# Minibinder interface with ribosomal protein bL9

A tyrosine projecting from a helix is the landmark of this site on bacterial large ribosomal subunit protein bL9. Around it lie a phenylalanine, a loop containing lysine and glycine, and a stretch of β-strand.

Target sequence: MKVILKADVKGAGKNGELVTVSDGYARNFLFPRGLAVEASQHAIHQLKDKEAAAKRREEQKKADAQETANRIADKTVKMTAKAGQGGRLFGSVTAKEIAEAVAKQLDIEVDKRKVELSGDIKSCGTYEVKLHLYPGVSARVYAMVTEE

Starting binder, 68 residues: SLEELKREKRKYLTEEEWEKFEDEFEQYVEYVKEQVKSGKISEEEALRLLKDFIRGQVEALREQRANQ

In silico complex, binder last:
Amino acid sequence: MKVILKADVKGAGKNGELVTVSDGYARNFLFPRGLAVEASQHAIHQLKDKEAAAKRREEQKKADAQETANRIADKTVKMTAKAGQGGRLFGSVTAKEIAEAVAKQLDIEVDKRKVELSGDIKSCGTYEVKLHLYPGVSARVYAMVTEE
Amino acid sequence: SLEELKREKRKYLTEEEWEKFEDEFEQYVEYVKEQVKSGKISEEEALRLLKDFIRGQVEALREQRANQ
């Protein structure tokens, strides 16, 4: 029979999942313990509709992120920092500062935790930065760090 | 025997399905043992329930695969 789990059940599945189990397993173990309920045809249909709607929302979010990635790909954000002789910065350029520059100059909001640097930025120069916009979607941009 | 039935049914499941079956079976065995200990069922009924679980749950996992 088909059941909807009401708790995580090792081997059977996670809370809220629709699974197929033997009648004996359901009636003797799952139902008396409150671990599942029998799935009506209406409940099965509602669960499938909810899953389809969630899938469509996920696909749209990914498509929107890909469009953003395409718009900003290979663009340069300009940054200034205090530097000494030879262009060596007194500090370093952080992912937070890059995210702020990206927000202002490329008109997108990116969490600093989604900014990927290949190494510390401790000198003036142009650096490749990878922005993780969505699971499976990223864009390469450049951070041009100059003295001032 | 119970182990012979389990071994016979192993060939009908993938490795992933068998891991699910083993986890479910372990929990069901504990339940059945509790029912015997409390006097709600006999040891003969317990053996019947465990054999029925093996047959029924193997079929359920195969049916779930077919309906993917």

All structures and effects here are computational, with each verdict coming from a prediction and none from an assay.

The binder's second helix faces target Tyr25, Asn28, Phe29 and Arg33, along with the loop from Lys10 to Ala12. Its third helix runs from target Tyr25 past Ser22 and along the strand containing Thr20. Each mutant is compared with the parent sequence, meaning the best design up to that point.

## The strand and loop contacts

Glu63Pro replaces a third-helix glutamate that rests against target Thr20. Predicted affinity decreases sharply, and the parent sequence stays. The mutant has no reliable bound arrangement, plausibly because proline lacks a backbone amide hydrogen and distorts the helix that follows the strand.

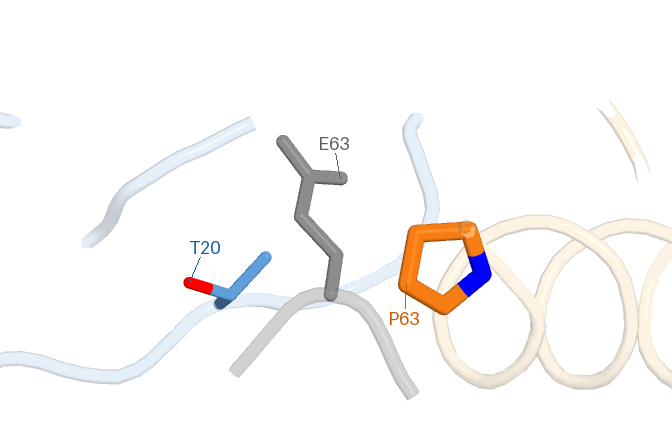
Glu63Pro is overlaid on the parent pose beside target Thr20, with the old side chain gray, the new one orange and the target blue. Each close-up shows one of several predicted models, with close polar atoms joined by dashes; the text goes by what most predictions agree on, which may be fewer bonds.

Glu24Asp+Glu63Arg shortens a second-helix residue touching target Gly11, Ala12 and Tyr25, and reverses the charge next to target Thr20. The pair is expected to reduce affinity greatly and is dropped. Its placement on the target is uncertain. Aspartate may have too little reach, and it is a poorer helix former, but either mutation could be responsible.

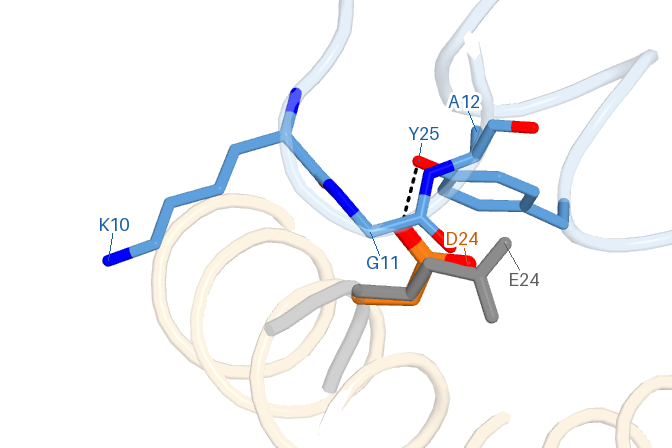
Glu24Asp is shown with target Lys10, Gly11, Ala12 and Tyr25.

Glu24Asp+Gln27Leu combines the same shortening with replacement of a glutamine that hydrogen-bonds to the backbone of target Lys10. This mutant comes out far behind in the prediction. No dependable complex emerges. Leucine cannot supply that hydrogen bond, although Glu24Asp, shared with the previous mutant, could also account for the loss.

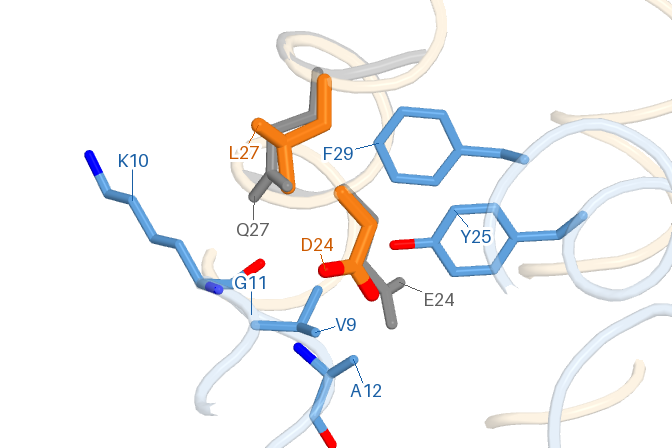
Glu24Asp+Gln27Leu is overlaid on the parent pose near the target's Val9 to Ala12 loop, Tyr25 and Phe29.

## The charged edges

Glu34Asp+Asn67Glu alters both contact helices. Binder Glu34 forms a salt bridge with target Arg33, while Asn67, near the binder's C-terminus, only grazes target Lys2. The combination is predicted to strengthen binding and becomes the parent sequence. Asp34 has no persistent partner, but Glu67 forms salt bridges with target Lys2 and Lys48. The new charge pairing probably outweighs the lost one, though neither mutation is tested alone.

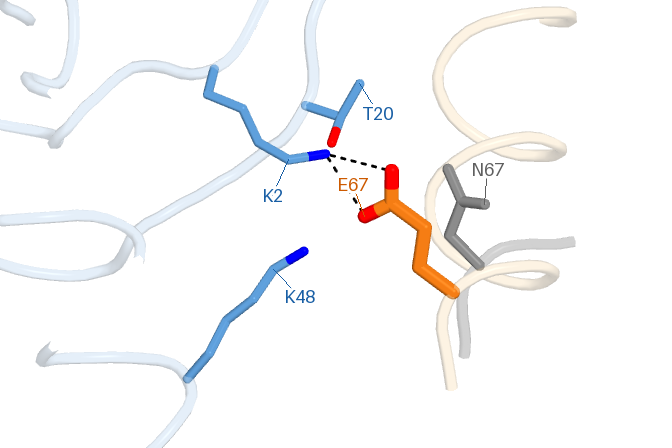
Asn67Glu appears with target Lys2, Thr20 and Lys48.

## Around target Tyr25

Glu24Met puts a flexible, nonpolar side chain where glutamate meets target Gly11, Ala12 and Tyr25. Predicted affinity increases substantially, and the mutation is carried forward. Methionine touches the same residues, and binder Gln27 gains a hydrogen bond to target Tyr25. The space between loop and ring probably suits a slender hydrophobic chain, which fills it without the cost of stripping water from a carboxylate.

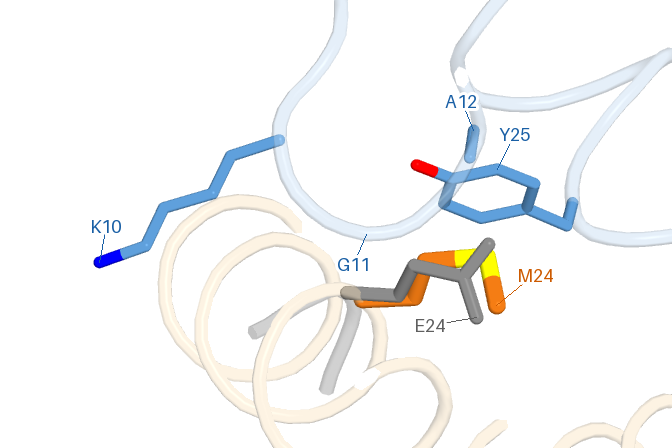
Glu24Met is drawn among target Lys10, Gly11, Ala12 and Tyr25.

Tyr28Arg+Phe53Ala removes two binder rings. Tyr28 lies against target Tyr25 and Phe29 and hydrogen-bonds to target Asn28, while Phe53 reaches target Tyr25 from the third helix. The change is predicted to be severely damaging and is not kept. The binder cannot be placed with confidence. Losing aromatic cover around the target tyrosine is a likely cause, with each mutation's share unknown.

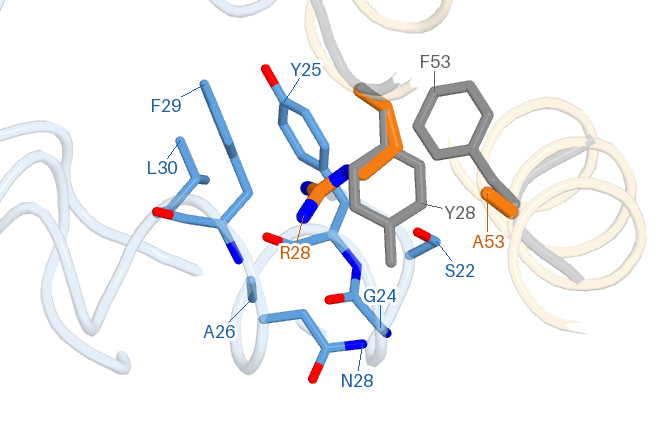
Tyr28Arg+Phe53Ala is overlaid on the parent pose by target residues including Tyr25, Asn28 and Phe29.

In Gln27Asn+Phe53Ile, the glutamine bonded to target Tyr25 and the Lys10 backbone gets shorter, and the ring beside Tyr25 becomes a branched chain. Binding is predicted to weaken markedly. Asn27 touches target Phe29 but makes neither hydrogen bond, and Ile53 meets target Gly24 and Tyr25. Binder Met24 also loses target Ala12, and binder Tyr28 loses target Tyr25. The shorter amide may be unable to link loop and tyrosine, though isoleucine could contribute to the rearrangement.

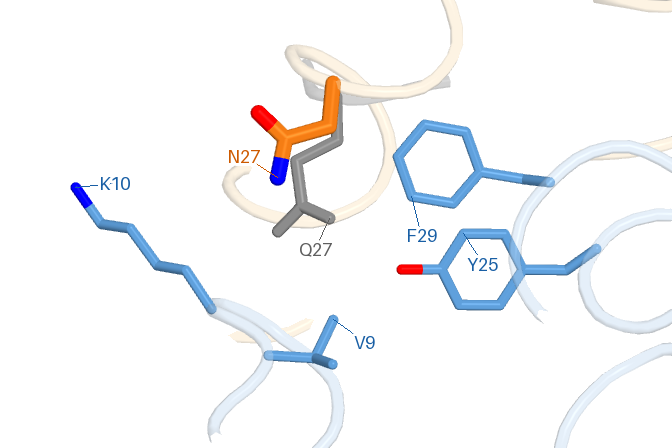
Gln27Asn is shown with target Val9, Lys10, Tyr25 and Phe29.

Gly56Asn adds a side chain at a third-helix position that just brushes target Ser22. It is predicted to be tolerated, with no clear gain, so the parent sequence keeps glycine. Asn56 remains at the fringe of Ser22. Binder Tyr28 gains contact with target Gly24 and Asn28, and binder Gln57 adds a hydrogen bond to Ser22, while binder Tyr28 and Tyr31 both leave target Phe29. These shifts may cancel out.

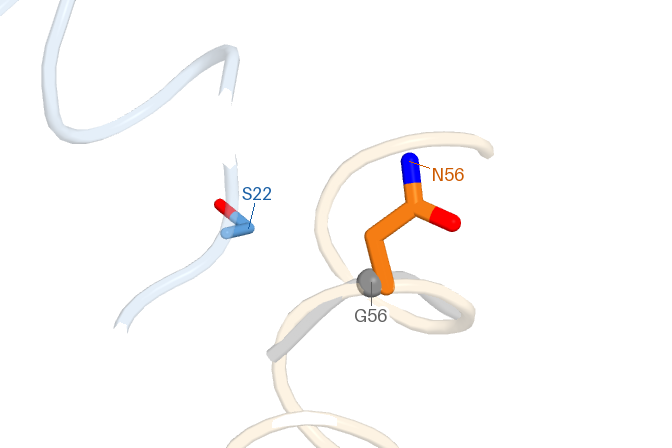
Gly56Asn sits beside target Ser22.

Met24Phe places a ring where methionine contacts target Gly11, Ala12 and Tyr25. A large drop in affinity is predicted, and methionine stays. There is no trustworthy bound structure to inspect, but hydrophobicity alone seems insufficient here: a broad, rigid ring may not fit where a flexible chain does.

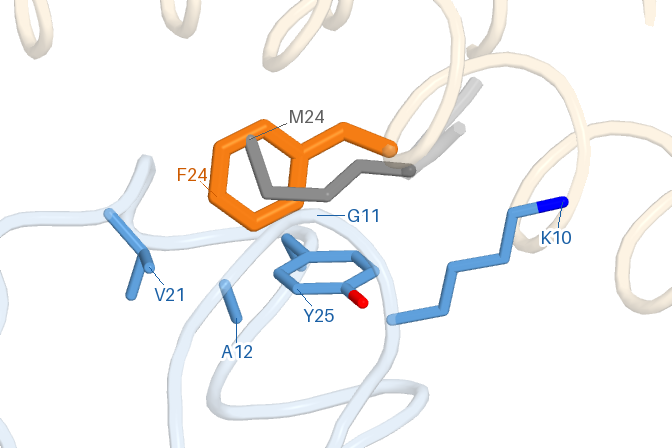
Met24Phe appears with target Lys10, Gly11, Ala12, Val21 and Tyr25.

## The target helix and Ser22

Tyr31Leu+Phe53His changes residues on either side of the site. Binder Tyr31 contacts target Asn28, Phe29 and Arg33 and hydrogen-bonds to the Asn28 backbone, while Phe53 leans on target Tyr25. The mutant comes out ahead in the prediction, and both mutations enter the parent sequence. Leu31 retains contact with Asn28 and Phe29 without the hydrogen bond. His53 stays against Tyr25 and adds a hydrogen bond to target Ser22, and binder Tyr28 shifts from Phe29 toward target Gly24 and Asn28. Histidine plausibly suits a spot with both aromatic and polar neighbours, but the gain belongs to the pair.

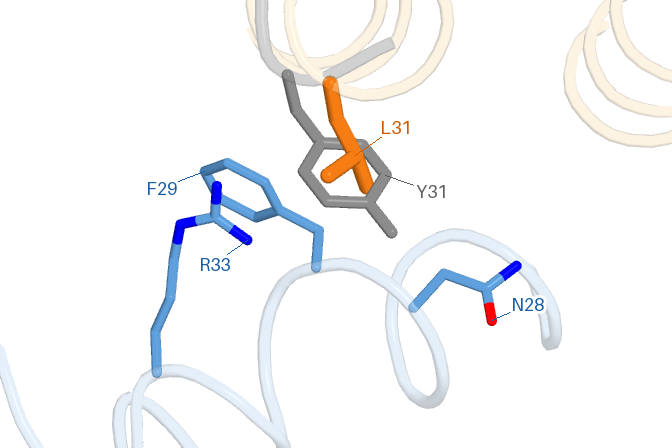
Tyr31Leu is drawn with target Asn28, Phe29 and Arg33.

Tyr28Ser+Gln57Asn shrinks two binder side chains. Tyr28 now covers target Gly24, Tyr25 and Asn28, hydrogen-bonding to the last, and Gln57 touches target Val21 and bonds to the Ser22 backbone. Predicted affinity falls steeply, leaving the parent sequence unchanged. No well-defined complex results, perhaps because serine leaves the target helix uncovered and asparagine falls short of the backbone.

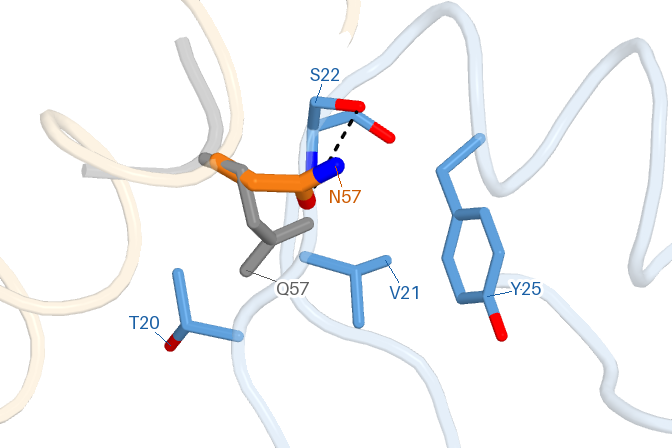
Gln57Asn is shown near target Thr20, Val21, Ser22 and Tyr25.

## The aromatic patch and target Lys2

Gln27Trp+Glu67His replaces the glutamine that bonds to target Lys10 and Tyr25 and now also touches Phe29, along with a glutamate paired with target Lys2. Together they are expected to reduce affinity heavily, and neither is retained. The binding geometry is unresolved. Tryptophan may crowd the loop, and a mostly neutral histidine would be a poor salt-bridge partner.

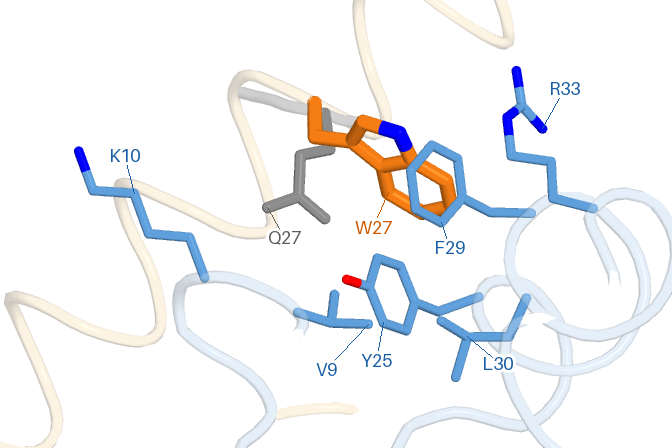
Gln27Trp is overlaid on the parent pose near target residues including Lys10, Tyr25 and Phe29.

Tyr28Ile+Glu63Tyr exchanges the ring over target Gly24, Tyr25 and Asn28, and also Glu63, which in this parent sequence forms a salt bridge with target Lys2. The prediction puts this mutant far behind. Ile28 reaches only Tyr25, with no hydrogen bond to Asn28, and Tyr63 finds no lasting contact. Reduced coverage of the helix and the missing charge pair could both matter.

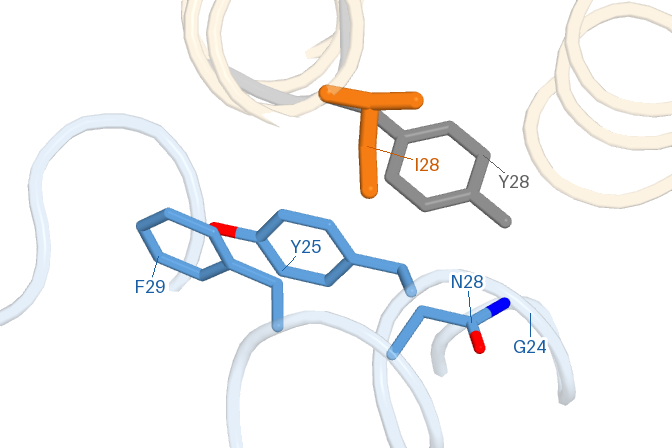
Tyr28Ile appears against target Gly24, Tyr25, Asn28 and Phe29.

## The Lys10 loop and the strands

Gln27Met swaps the amide that links the target's Lys10 backbone and Tyr25, next to Phe29, for a nonpolar chain of similar length. It is predicted to weaken binding, so glutamine remains. Met27 keeps the Phe29 contact but forms neither hydrogen bond. As a single mutation, it gives the most direct evidence that those bonds contribute.

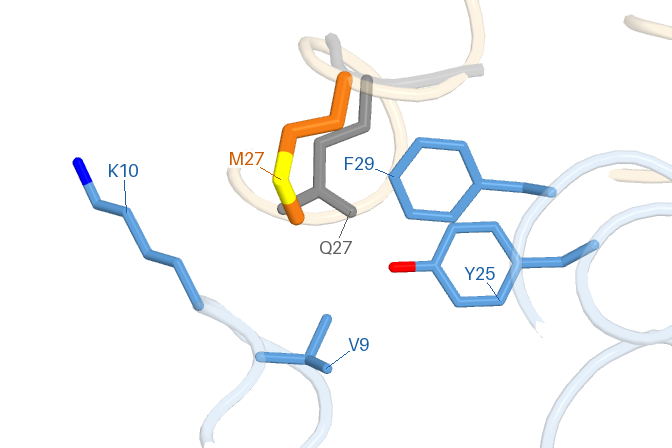
Gln27Met is drawn with target Val9, Lys10, Tyr25 and Phe29.

Met24Gln makes the opposite exchange at the position touching target Gly11, Ala12 and Tyr25. Predicted affinity decreases greatly, and the mutant is set aside. Gln24 still meets Gly11 and Tyr25 but loses Ala12, and binder Asp23 loses Gly11. Since a neutral amide cannot stand in for methionine, this position probably needs nonpolar character as well as the absence of charge.

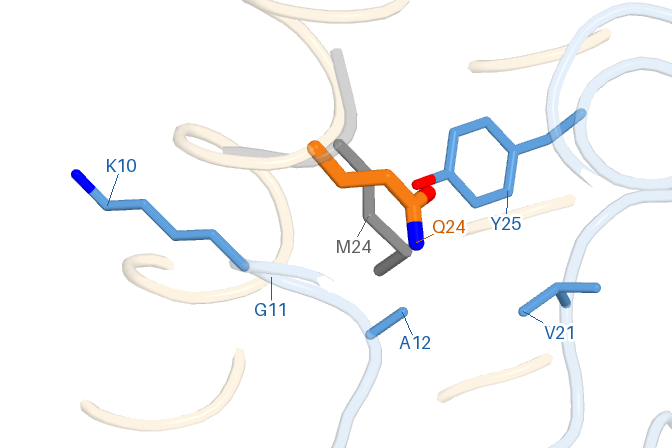
Met24Gln is shown among target Lys10, Gly11, Ala12, Val21 and Tyr25.

Gln27Phe+Glu63Lys replaces the hydrogen-bond partner of target Lys10 and Tyr25 and reverses a charge paired with target Lys2. The combination is predicted to be highly damaging and is discarded. It yields no convincing bound model. Phenylalanine cannot make the glutamine's bonds, and the new lysine may repel Lys2, but the two effects cannot be separated.

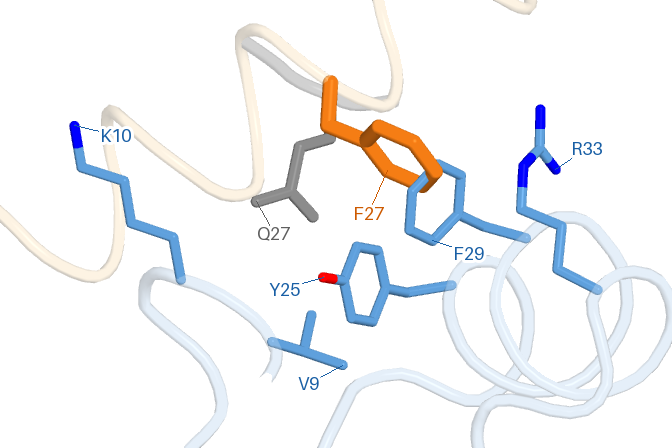
Gln27Phe is overlaid on the parent pose with target Val9, Lys10, Tyr25, Phe29 and Arg33.

Lys20Arg+Asp23Ser alters the early part of the second helix, where Lys20 touches target Gly11 and Asp23 touches target Lys10 and Gly11. Predicted affinity is essentially unchanged, and the parent sequence is kept. Arg20 stays against Gly11 and adds hydrogen bonds to the target backbone at Gly11 and Ala12, while Ser23 contacts only Lys10. The added bonds may be offset by the smaller serine, or may gain little over bonds to water.

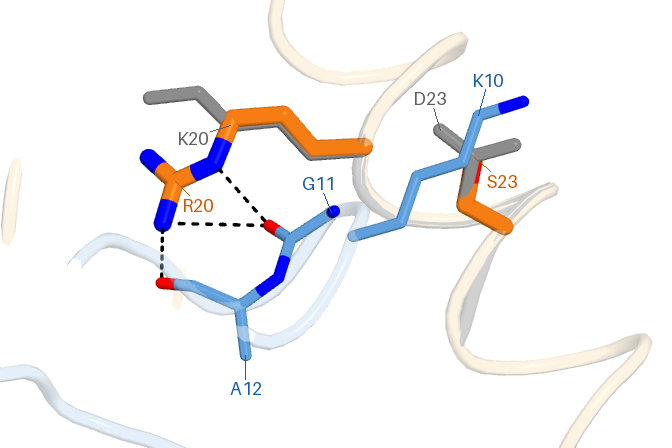
Lys20Arg+Asp23Ser lies alongside target Lys10, Gly11 and Ala12.

Glu63Leu substitutes a helix-friendly hydrophobic residue for a glutamate salt-bridged to target Lys2. This mutation is expected to reduce affinity sharply and is not adopted. Leu63 makes no consistent contact with the target. The acidic group therefore seems important even with binder Glu67 nearby, in keeping with the predicted losses for every other mutant that replaces Glu63.

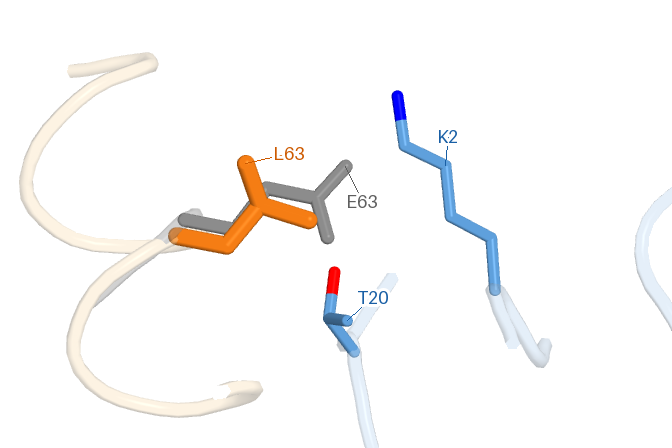
Glu63Leu is shown with target Lys2 and Thr20.

## The whole interface

The best design carries Glu24Met+Tyr31Leu+Glu34Asp+Phe53His+Asn67Glu. It comes out far ahead of the starting binder in the prediction, with a confidently modelled interface.

Final sequence: SLEELKREKRKYLTEEEWEKFEDMFEQYVELVKDQVKSGKISEEEALRLLKDHIRGQVEALREQRAEQ

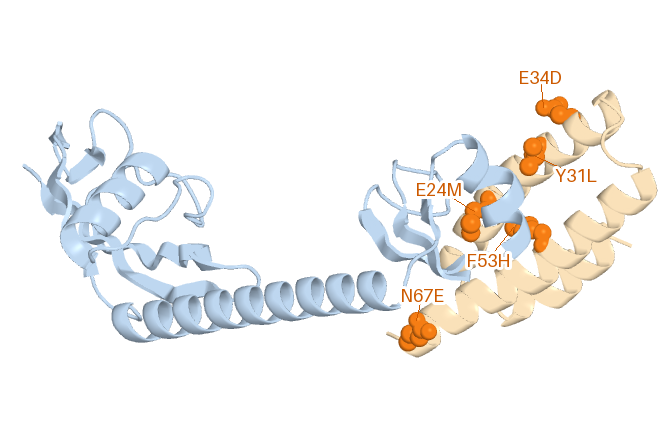
The final complex shows the target in pale blue and the binder in pale orange, with side chains that differ from the start as orange spheres.

The predictions favor a binder that surrounds target Tyr25. At binder position 24 they prefer methionine, flexible and nonpolar, between that ring and the loop. Position 27 does best with glutamine, whose amide reaches both Tyr25 and the target's Lys10 backbone. Tyrosine at binder position 28 covers the target helix and bonds to its Asn28, though the evidence comes only from double mutants. Leu31 and His53 are favored together, giving nonpolar contact with target Phe29 and a polar ring between target Tyr25 and Ser22.

Along the strand, the favored design keeps binder Gln57 and Gln64 bonded to the target backbone at Ser22 and Thr20, with the small Ala60 between them; positions 60 and 64 are untested. Glutamates at binder positions 63 and 67 pair with target Lys2. Binder positions 20, 23 and 56 appear more permissive.

The predictions argue against an aromatic or polar residue at binder position 24, loss of the long amide at 27, removal of the ring at 28, and any of the tested replacements for the acid at 63, including a proline within that helix.